The target is a lipocalin-like domain-containing protein from Cytophagales.

Target sequence: MKKTVLYLSIALALVFAQACNKGNNDPGPQGSTTNPTLLKTWKASAVLEGNLDITSEFSNYRITFSESGSNKTFILVDRQGVSTTGTWSISTDETKITLDVTGGATISLAGVSIGTNQLKYTADEVGKTGQVTLSFTLVPA

Starting nanobody, numbered sequentially along the chain: QVQLVESGGGLVQAGGSLRLSCAASGFSISGGLAAWYRQAPGKEREWVAAISSSGGTTKYADSVKGRFTISRDNAKNTVYLQMNSLKPEDTAVYYCYVYPGKEYWGQGTQVTVSA

A model of the two together, with the target as the first chain:
């Protein structure tokens, strides 16, 4: 089905087109609008589990942030190449991003740092007896 | 109830092989980085090998690289250390370590390599 691959391309293009075409006349830049540096596709440049560099496991990893008016959407391609979509929100101080997966759970990104050519955050994987925190350093794809 | 138990240690001649196992009970290793450490008499505990929670990434201390292999079986809740081409300098108590959100240490297993 070309639609699955085209869906990823079309979903990304449709999200960007919606972001480009939805005019928000609200003059309040940060109350309703994200730091525009975030709004791109990011790929893994470094991923750490503790002090162990596991970046090679994340060659497929991508996260795309988009905004069209009040609609904040993401596409996450995990290390297995599996695509997940939903909405995102960001804390006022921009240190936390919440991903609300469509029909699923919430993913929390902590310690967020948004730079022109670098996005950093940590994300937890929940195990049966605890959490494993992975440290991500991402660059524009 | 919560513990890591090492096994497979013992006495072996130089050039020989041993396989250490580390079985976890009371918690799952699947979400945790695992490692082996060792401590020779009169020396500080030193890191030997590490493996990512997925098993996809391994790293070794220079002194054991090419001779030791760390692996894991998350379904069996067990971490392994295959030790080949053993040297007298490898004589130590070997400790299993797993970090699925907090530190777990085994009590250690003795490995003795005779000349």
């Amino acid at each position: 089905m070309k639609k699955t691959v085209l869906y990823l391309s079309i979903a990304l293009a449709l999200v960007f087109a919606q972001a480009c075409n939805k005019g928000n006349n609200d003059p309040g830049p940060q109350g309703s609008t994200t730091n525009p540096t975030l709004l791109k596709t990011w790929k893994a440049s470094a991923v750490l589990e503790g002090n162990l560099d596991i970046t090679s496991e994340f060659s497929n990893y991508r996260i795309t942030f988009s905004e069209s008016g009040s609609n904040k959407t993401f596409i996450l391609v995990d290390r297995q190449g599996v695509s997940t979509t939903g909405t995102w929100s960001i804390s006022t101080d921009e240190t936390k991003i919440t991903l609300d997966v469509t029909g699923g759970a919430t993913i929390s990104l902590a310690g967020v740092s948004i730079g022109t050519n670098q996005l950093k955050y940590t994300a937890d994987e929940v195990g049966k007896t605890g959490q494993v925190t992975l440290s991500f350093t991402l660059v524009p794809a | 109830q919560v513990q890591l138990v090492e096994s497979g240690g013992g006495l072996v001649q130089a050039g020989g092989s041993l396989r250490l196992s580390c079985a976890a009970s009371g918690f799952s290793i699947s979400g945790g980085l695992a490692a082996w450490y060792r401590q020779a008499p009169g020396k500080e505990r030193e890191w030997v090998a590490a493996i990512s929670s997925s098993g996809g990434t391994t790293k070794y201390a220079d002194s054991v690289k090419g001779r030791f292999t760390i692996s894991r079986d998350n379904a069996k809740n067990t971490v392994y250390l295959q030790m080949n081409s053993l040297k007298p300098e490898d004589t130590a108590v070997y400790y299993c370590y797993v970090y699925p959100g907090k530190e777990y240490w085994g009590q250690g297993t003795q490995v003795t390599v005779s000349a």

Every structure and binding outcome described here is computed, not measured.

The first step mutates the binder's tyrosine 99 to leucine, and predicted binding moves upward. Tyr99, in CDR3, has no steady contact with the target, and leucine only grazes the target's Gln131. The nanobody repositions, bringing its Ala50 against the target's Leu52, so the benefit may be indirect. This variant becomes the parent, the best design so far, on which further mutations are made.

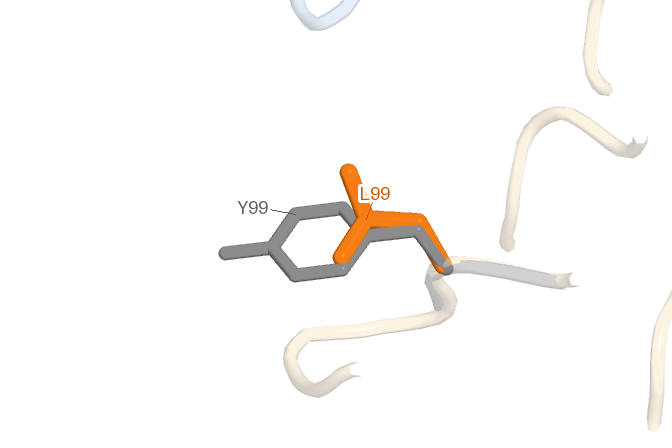
Tyrosine 99 to leucine, with the old binder laid onto the new pose and no target residue near enough to draw; close-ups show old side chains in gray, new ones in orange and target residues in blue. Throughout, dashed lines are the polar contacts of just the one model drawn; the description keeps to bonds found in a majority of the models.

Per the model, mutating leucine 33 to tyrosine in CDR1 probably lowers affinity. Both side chains rest against the target's Glu49, and the backbone hydrogen bond to that residue survives. The larger ring also reaches the target's Leu52, but the binder shifts and Ala50 loses its own contact there. The parent stays.

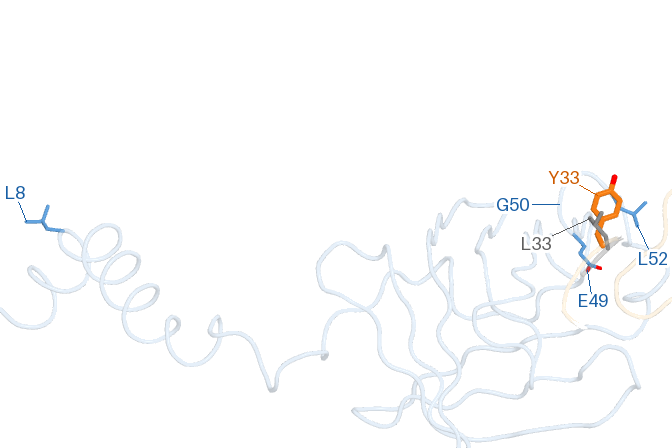
Leucine 33 to tyrosine, with the target's Glu49, Gly50 and Leu52.

Changing serine 52 to isoleucine, serine 53 to isoleucine and serine 54 to glutamate together appears, in prediction, to impair binding severely. In the parent, these CDR2 serines hydrogen-bond to target glutamates: Ser52 and Ser54 to Glu57, and Ser53 to Glu49. The variant has no reliable modelled placement. Removing the hydroxyls and adding negative charge beside Glu57 could both contribute.

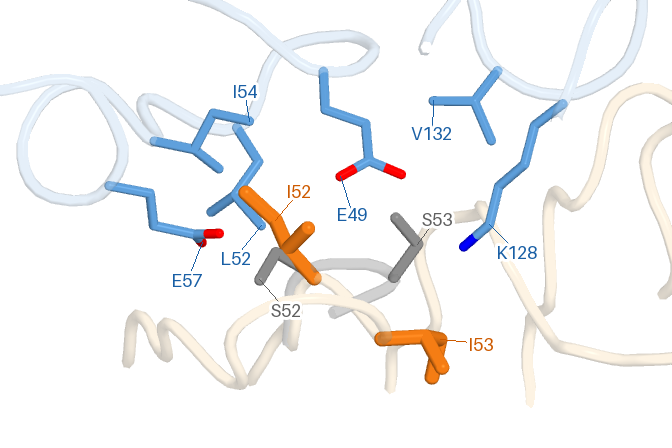
Serines 52 and 53 to isoleucine, laid onto the parent's pose near the target's Glu49 and Glu57.

A variant combining leucine 33 to methionine, serine 53 to glycine and tyrosine 97 to arginine is predicted to be a far worse binder than the parent. Leu33 and Ser53 both hold the target's Glu49, while Tyr97 has no steady contact. Glycine cannot offer serine's side-chain hydrogen bond, but the model cannot place this variant with confidence, and no single mutation can be blamed.

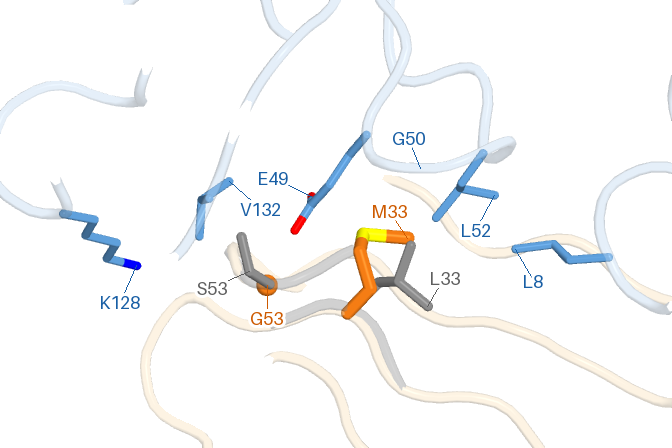
Leucine 33 to methionine and serine 53 to glycine, laid onto the parent's pose near the target's Glu49 and Leu52.

Relative to the parent, mutating glycine 56 to arginine makes the predicted interaction stronger. Gly56, in CDR2, only brushes the target's Glu57, whereas arginine lies against it and forms a salt bridge. That pairing plausibly outweighs repulsion from the target's nearby Arg79. The binder also moves, so that its Thr57 replaces Ala50 against the target's Leu52. Arg56 joins Leu99 in the new parent.

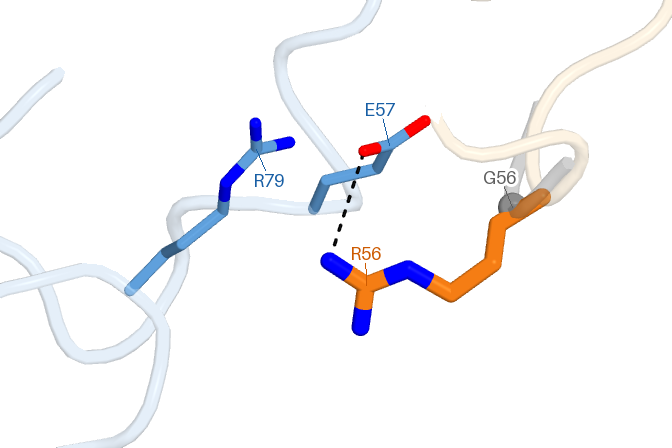
Glycine 56 to arginine, with the target's Glu57 and Arg79.

The next step combines serine 30 to leucine, leucine 33 to tyrosine and leucine 99 to tyrosine, and the computed verdict is a loss. Position 30 only skims the target's Thr129 either way, and neither residue at 99 makes steady contact. Tyr33 meets the target's Glu49 and Gly50 but lacks the backbone hydrogen bond to Glu49, while the binder's Thr57 leaves the target's Leu52. These losses may explain the decline, and the parent is kept.

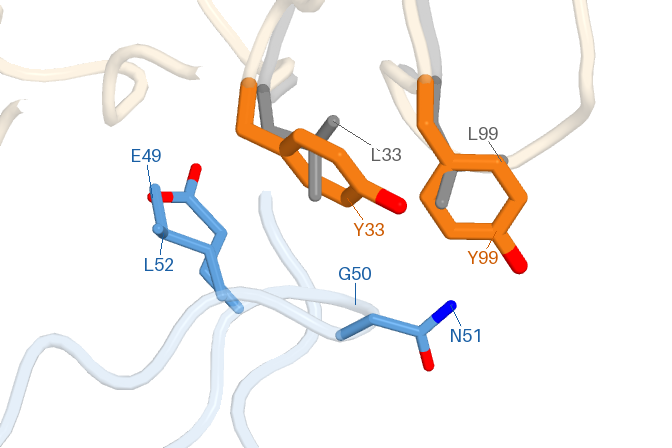
Leucines 33 and 99 to tyrosine, with target residues Glu49 through Leu52.

With serine 53 to isoleucine alone, modelled binding moves sharply downward. Isoleucine keeps the backbone hydrogen bond to the target's Glu49 and nestles against Glu49 and Val132, but it has no hydroxyl to bond with. The binder shifts, breaking Leu33's backbone bond to Glu49 and Thr57's contact with the target's Leu52. In this parent, the new nonpolar contact seems poor compensation.

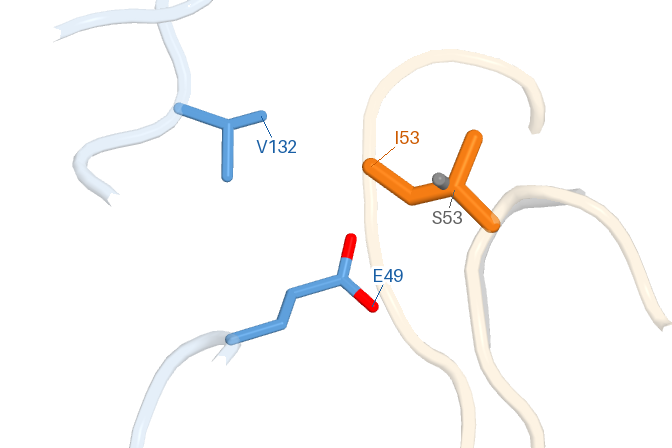
Serine 53 to isoleucine, with the old binder laid onto the new pose beside the target's Glu49 and Val132.

Per the model, leucine 33 to tyrosine, now in the parent carrying Arg56, probably lowers affinity greatly. Tyrosine hydrogen-bonds to the target's Asn51 and lies against Asn51 and Leu52, and the binder's Ala50 regains Leu52. However, position 33 gives up both its packing and its backbone bond with Glu49, which may matter more than the added contacts.

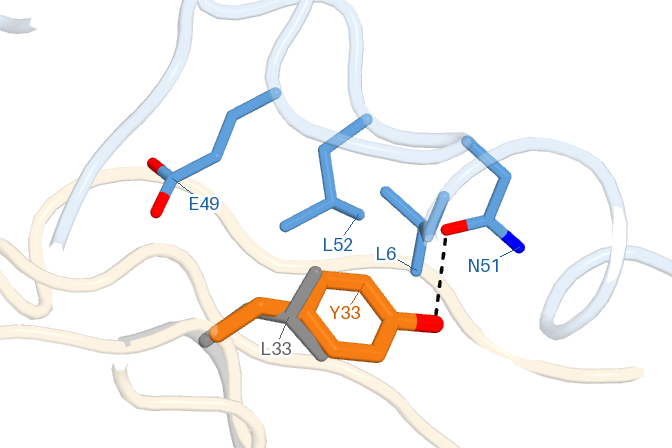
Leucine 33 to tyrosine, with the old binder laid onto the new pose beside the target's Glu49, Asn51 and Leu52.

Mutating proline 100 to aspartate appears to have essentially no effect on predicted binding. Pro100, in CDR3, lightly touches the target's Gln131, whereas aspartate sits against Gly130 and Val132. The binder's Leu33 gains contact with the target's Leu52 but loses its backbone bond to Glu49. The changes may roughly cancel, and proline is retained.

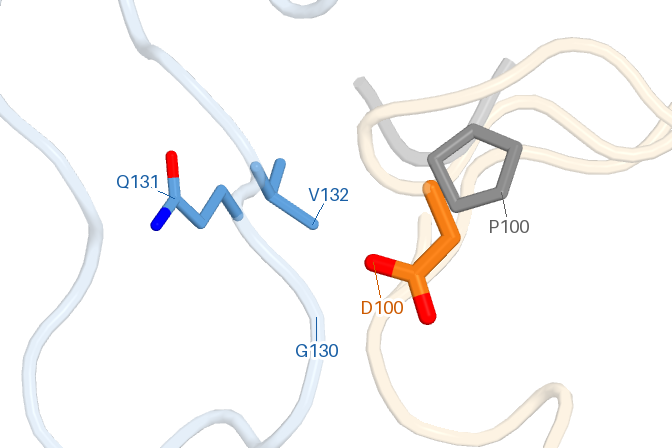
Proline 100 to aspartate, with the target's Gly130, Gln131 and Val132.

The variant with isoleucine 51 to tyrosine, serine 52 to lysine and threonine 57 to leucine is expected to bind far worse than the parent. Ile51 is only marginally in contact, but Ser52 and Thr57 both hydrogen-bond to the target's Glu57, and Thr57 also leans on its Leu52 and Ile54. No dependable complex emerges. Although lysine could in principle pair with glutamate, this close-fitting site may need small hydroxyl side chains.

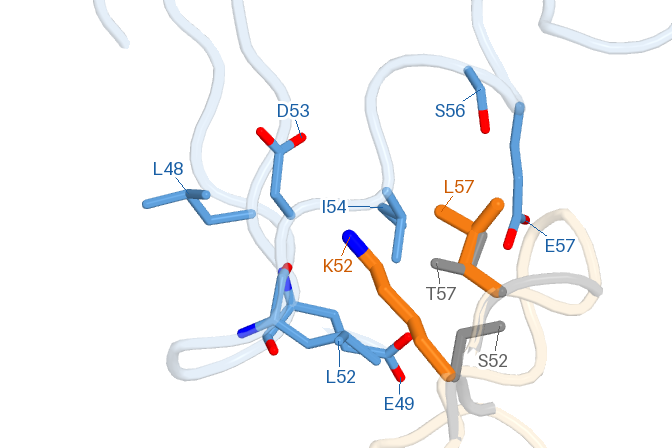
Threonine 57 to leucine and serine 52 to lysine, laid onto the parent's pose near the target's Leu52, Ile54 and Glu57.

Relative to the parent, combining serine 30 to leucine, leucine 33 to tyrosine and serine 53 to isoleucine makes the computed interaction much weaker. Ser30 is peripheral, but the other mutations replace residues holding the target's Glu49, and each has already fared badly alone. The variant's position is too uncertain for its contacts to be read.

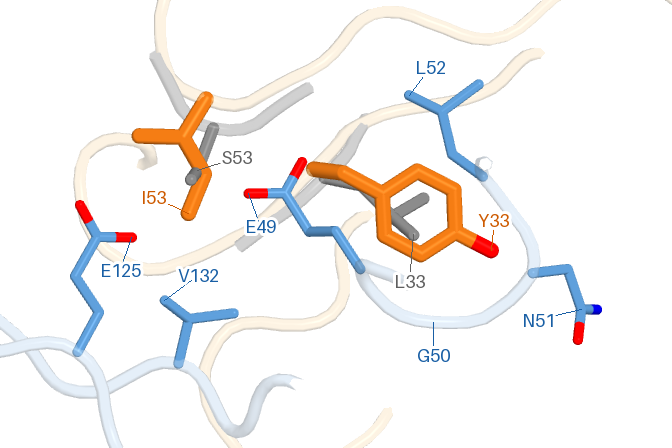
Leucine 33 to tyrosine and serine 53 to isoleucine, with the target's Glu49, Leu52 and Val132.

For glutamate 103 to aspartate, the predicted verdict is a large loss. Neither side chain at this CDR3 position contacts the target steadily. The binder moves and its Leu33 picks up the target's Leu52, but the contacts do not explain the result.

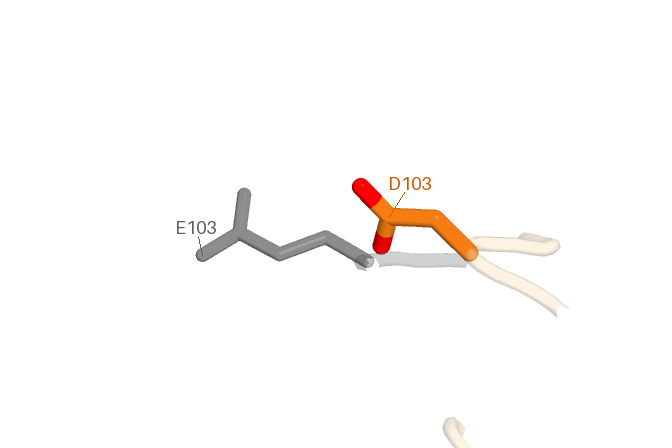
Glutamate 103 to aspartate, with no target residue near enough to draw.

When leucine 33 to tyrosine, serine 53 to isoleucine and leucine 99 to tyrosine are made together, modelled binding moves upward. Tyr33 loses the backbone bond to the target's Glu49 but spreads along the loop from Glu49 to Leu52. Ile53 keeps its own backbone bond to Glu49 and, without serine's hydroxyl, fits against Glu49 and Gln131. Tyr99 reaches the target's Gly50, where leucine had no steady contact. As the binder settles differently, its Thr57 leaves Leu52 and its Gly31 forms a backbone-to-backbone hydrogen bond with the target's Val132.

Tyr33 and Ile53 each hurt the prediction alone, and Tyr99 restores a residue whose removal once helped. The gain therefore seems to belong to the combination, perhaps because these side chains together suit the shifted arrangement. All three pass into the new parent.

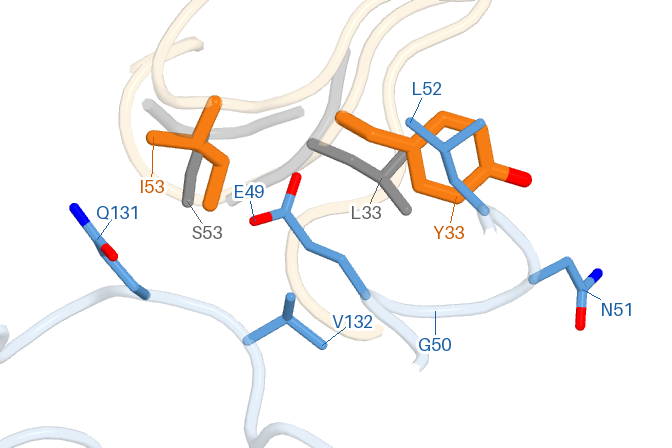
Leucine 33 to tyrosine and serine 53 to isoleucine, with the target's Glu49 through Leu52, Gln131 and Val132.

Per the model, serine 30 to leucine probably lowers affinity. This CDR1 position merely trades a glancing contact with the target's Gln131 for one with Val132. However, neighboring Gly31 loses its backbone bond to Val132, and Ile53 slides from Gln131 to Val132. The bulkier residue may disturb the pairing of the two backbones, and serine stays.

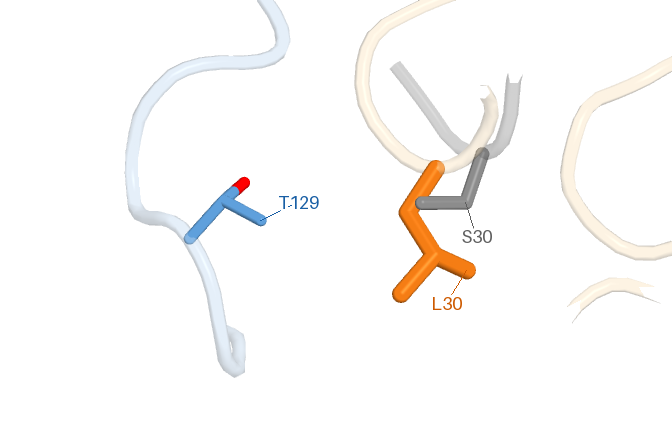
Serine 30 to leucine, with the target's Thr129.

Changing tyrosine 33 to threonine, isoleucine 53 to lysine and proline 100 to tyrosine appears to impair predicted binding severely. Pro100 only brushes the target's Val132, but Tyr33 and Ile53 supply much of the packing around its Glu49. The model finds no convincing placement. Losing that packing is a plausible cause, though the mutations cannot be separated.

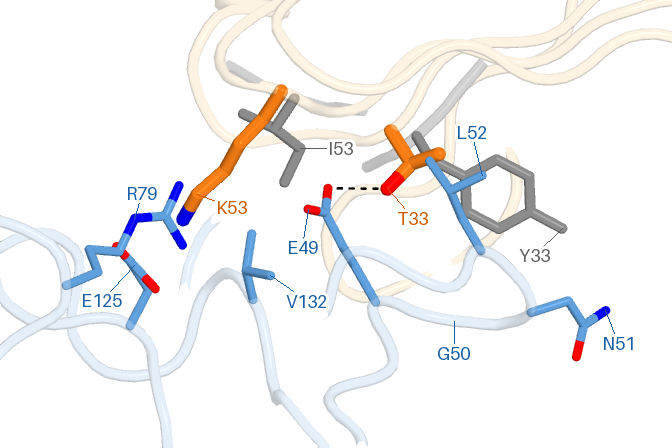
Tyrosine 33 to threonine and isoleucine 53 to lysine, laid near the target's Glu49, Gly50, Asn51 and Leu52.

The best design overall differs from the start by leucine 33 to tyrosine, serine 53 to isoleucine and glycine 56 to arginine, with position 99 back at tyrosine. It is predicted to bind far better than the starting nanobody, through a confidently modelled interface.

Final sequence: QVQLVESGGGLVQAGGSLRLSCAASGFSISGGYAAWYRQAPGKEREWVAAISISGRTTKYADSVKGRFTISRDNAKNTVYLQMNSLKPEDTAVYYCYVYPGKEYWGQGTQVTVSA

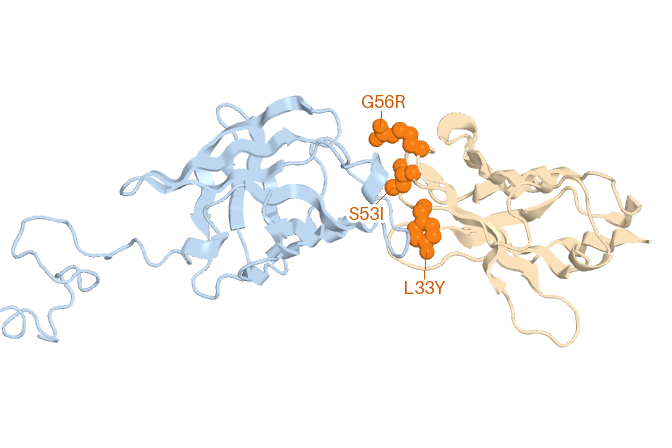
The final complex, with the target in pale blue, the binder in pale orange and side chains that differ from the start as orange spheres.

Around the target's helical Glu57, the predictions favor polar partners in CDR2: small hydroxyl side chains at 52, 54 and 57, and a salt-bridging arginine at 56. The binder's Thr57 also covers the target's Ile54. Along the target's loop from Glu49 to Leu52, they favor broad packing from Tyr33, Ile53 and Tyr99 as a set, with Ile53 keeping its backbone bond to Glu49. A small residue at 30 seems to help Gly31 pair with the target's Val132.

The predictions argue against introducing Tyr33 or Ile53 alone, placing leucine at 30, or shortening Glu103. They also disfavor replacing the hydroxyls around Glu57 with bulky or charged groups, although such changes were tried only in combination.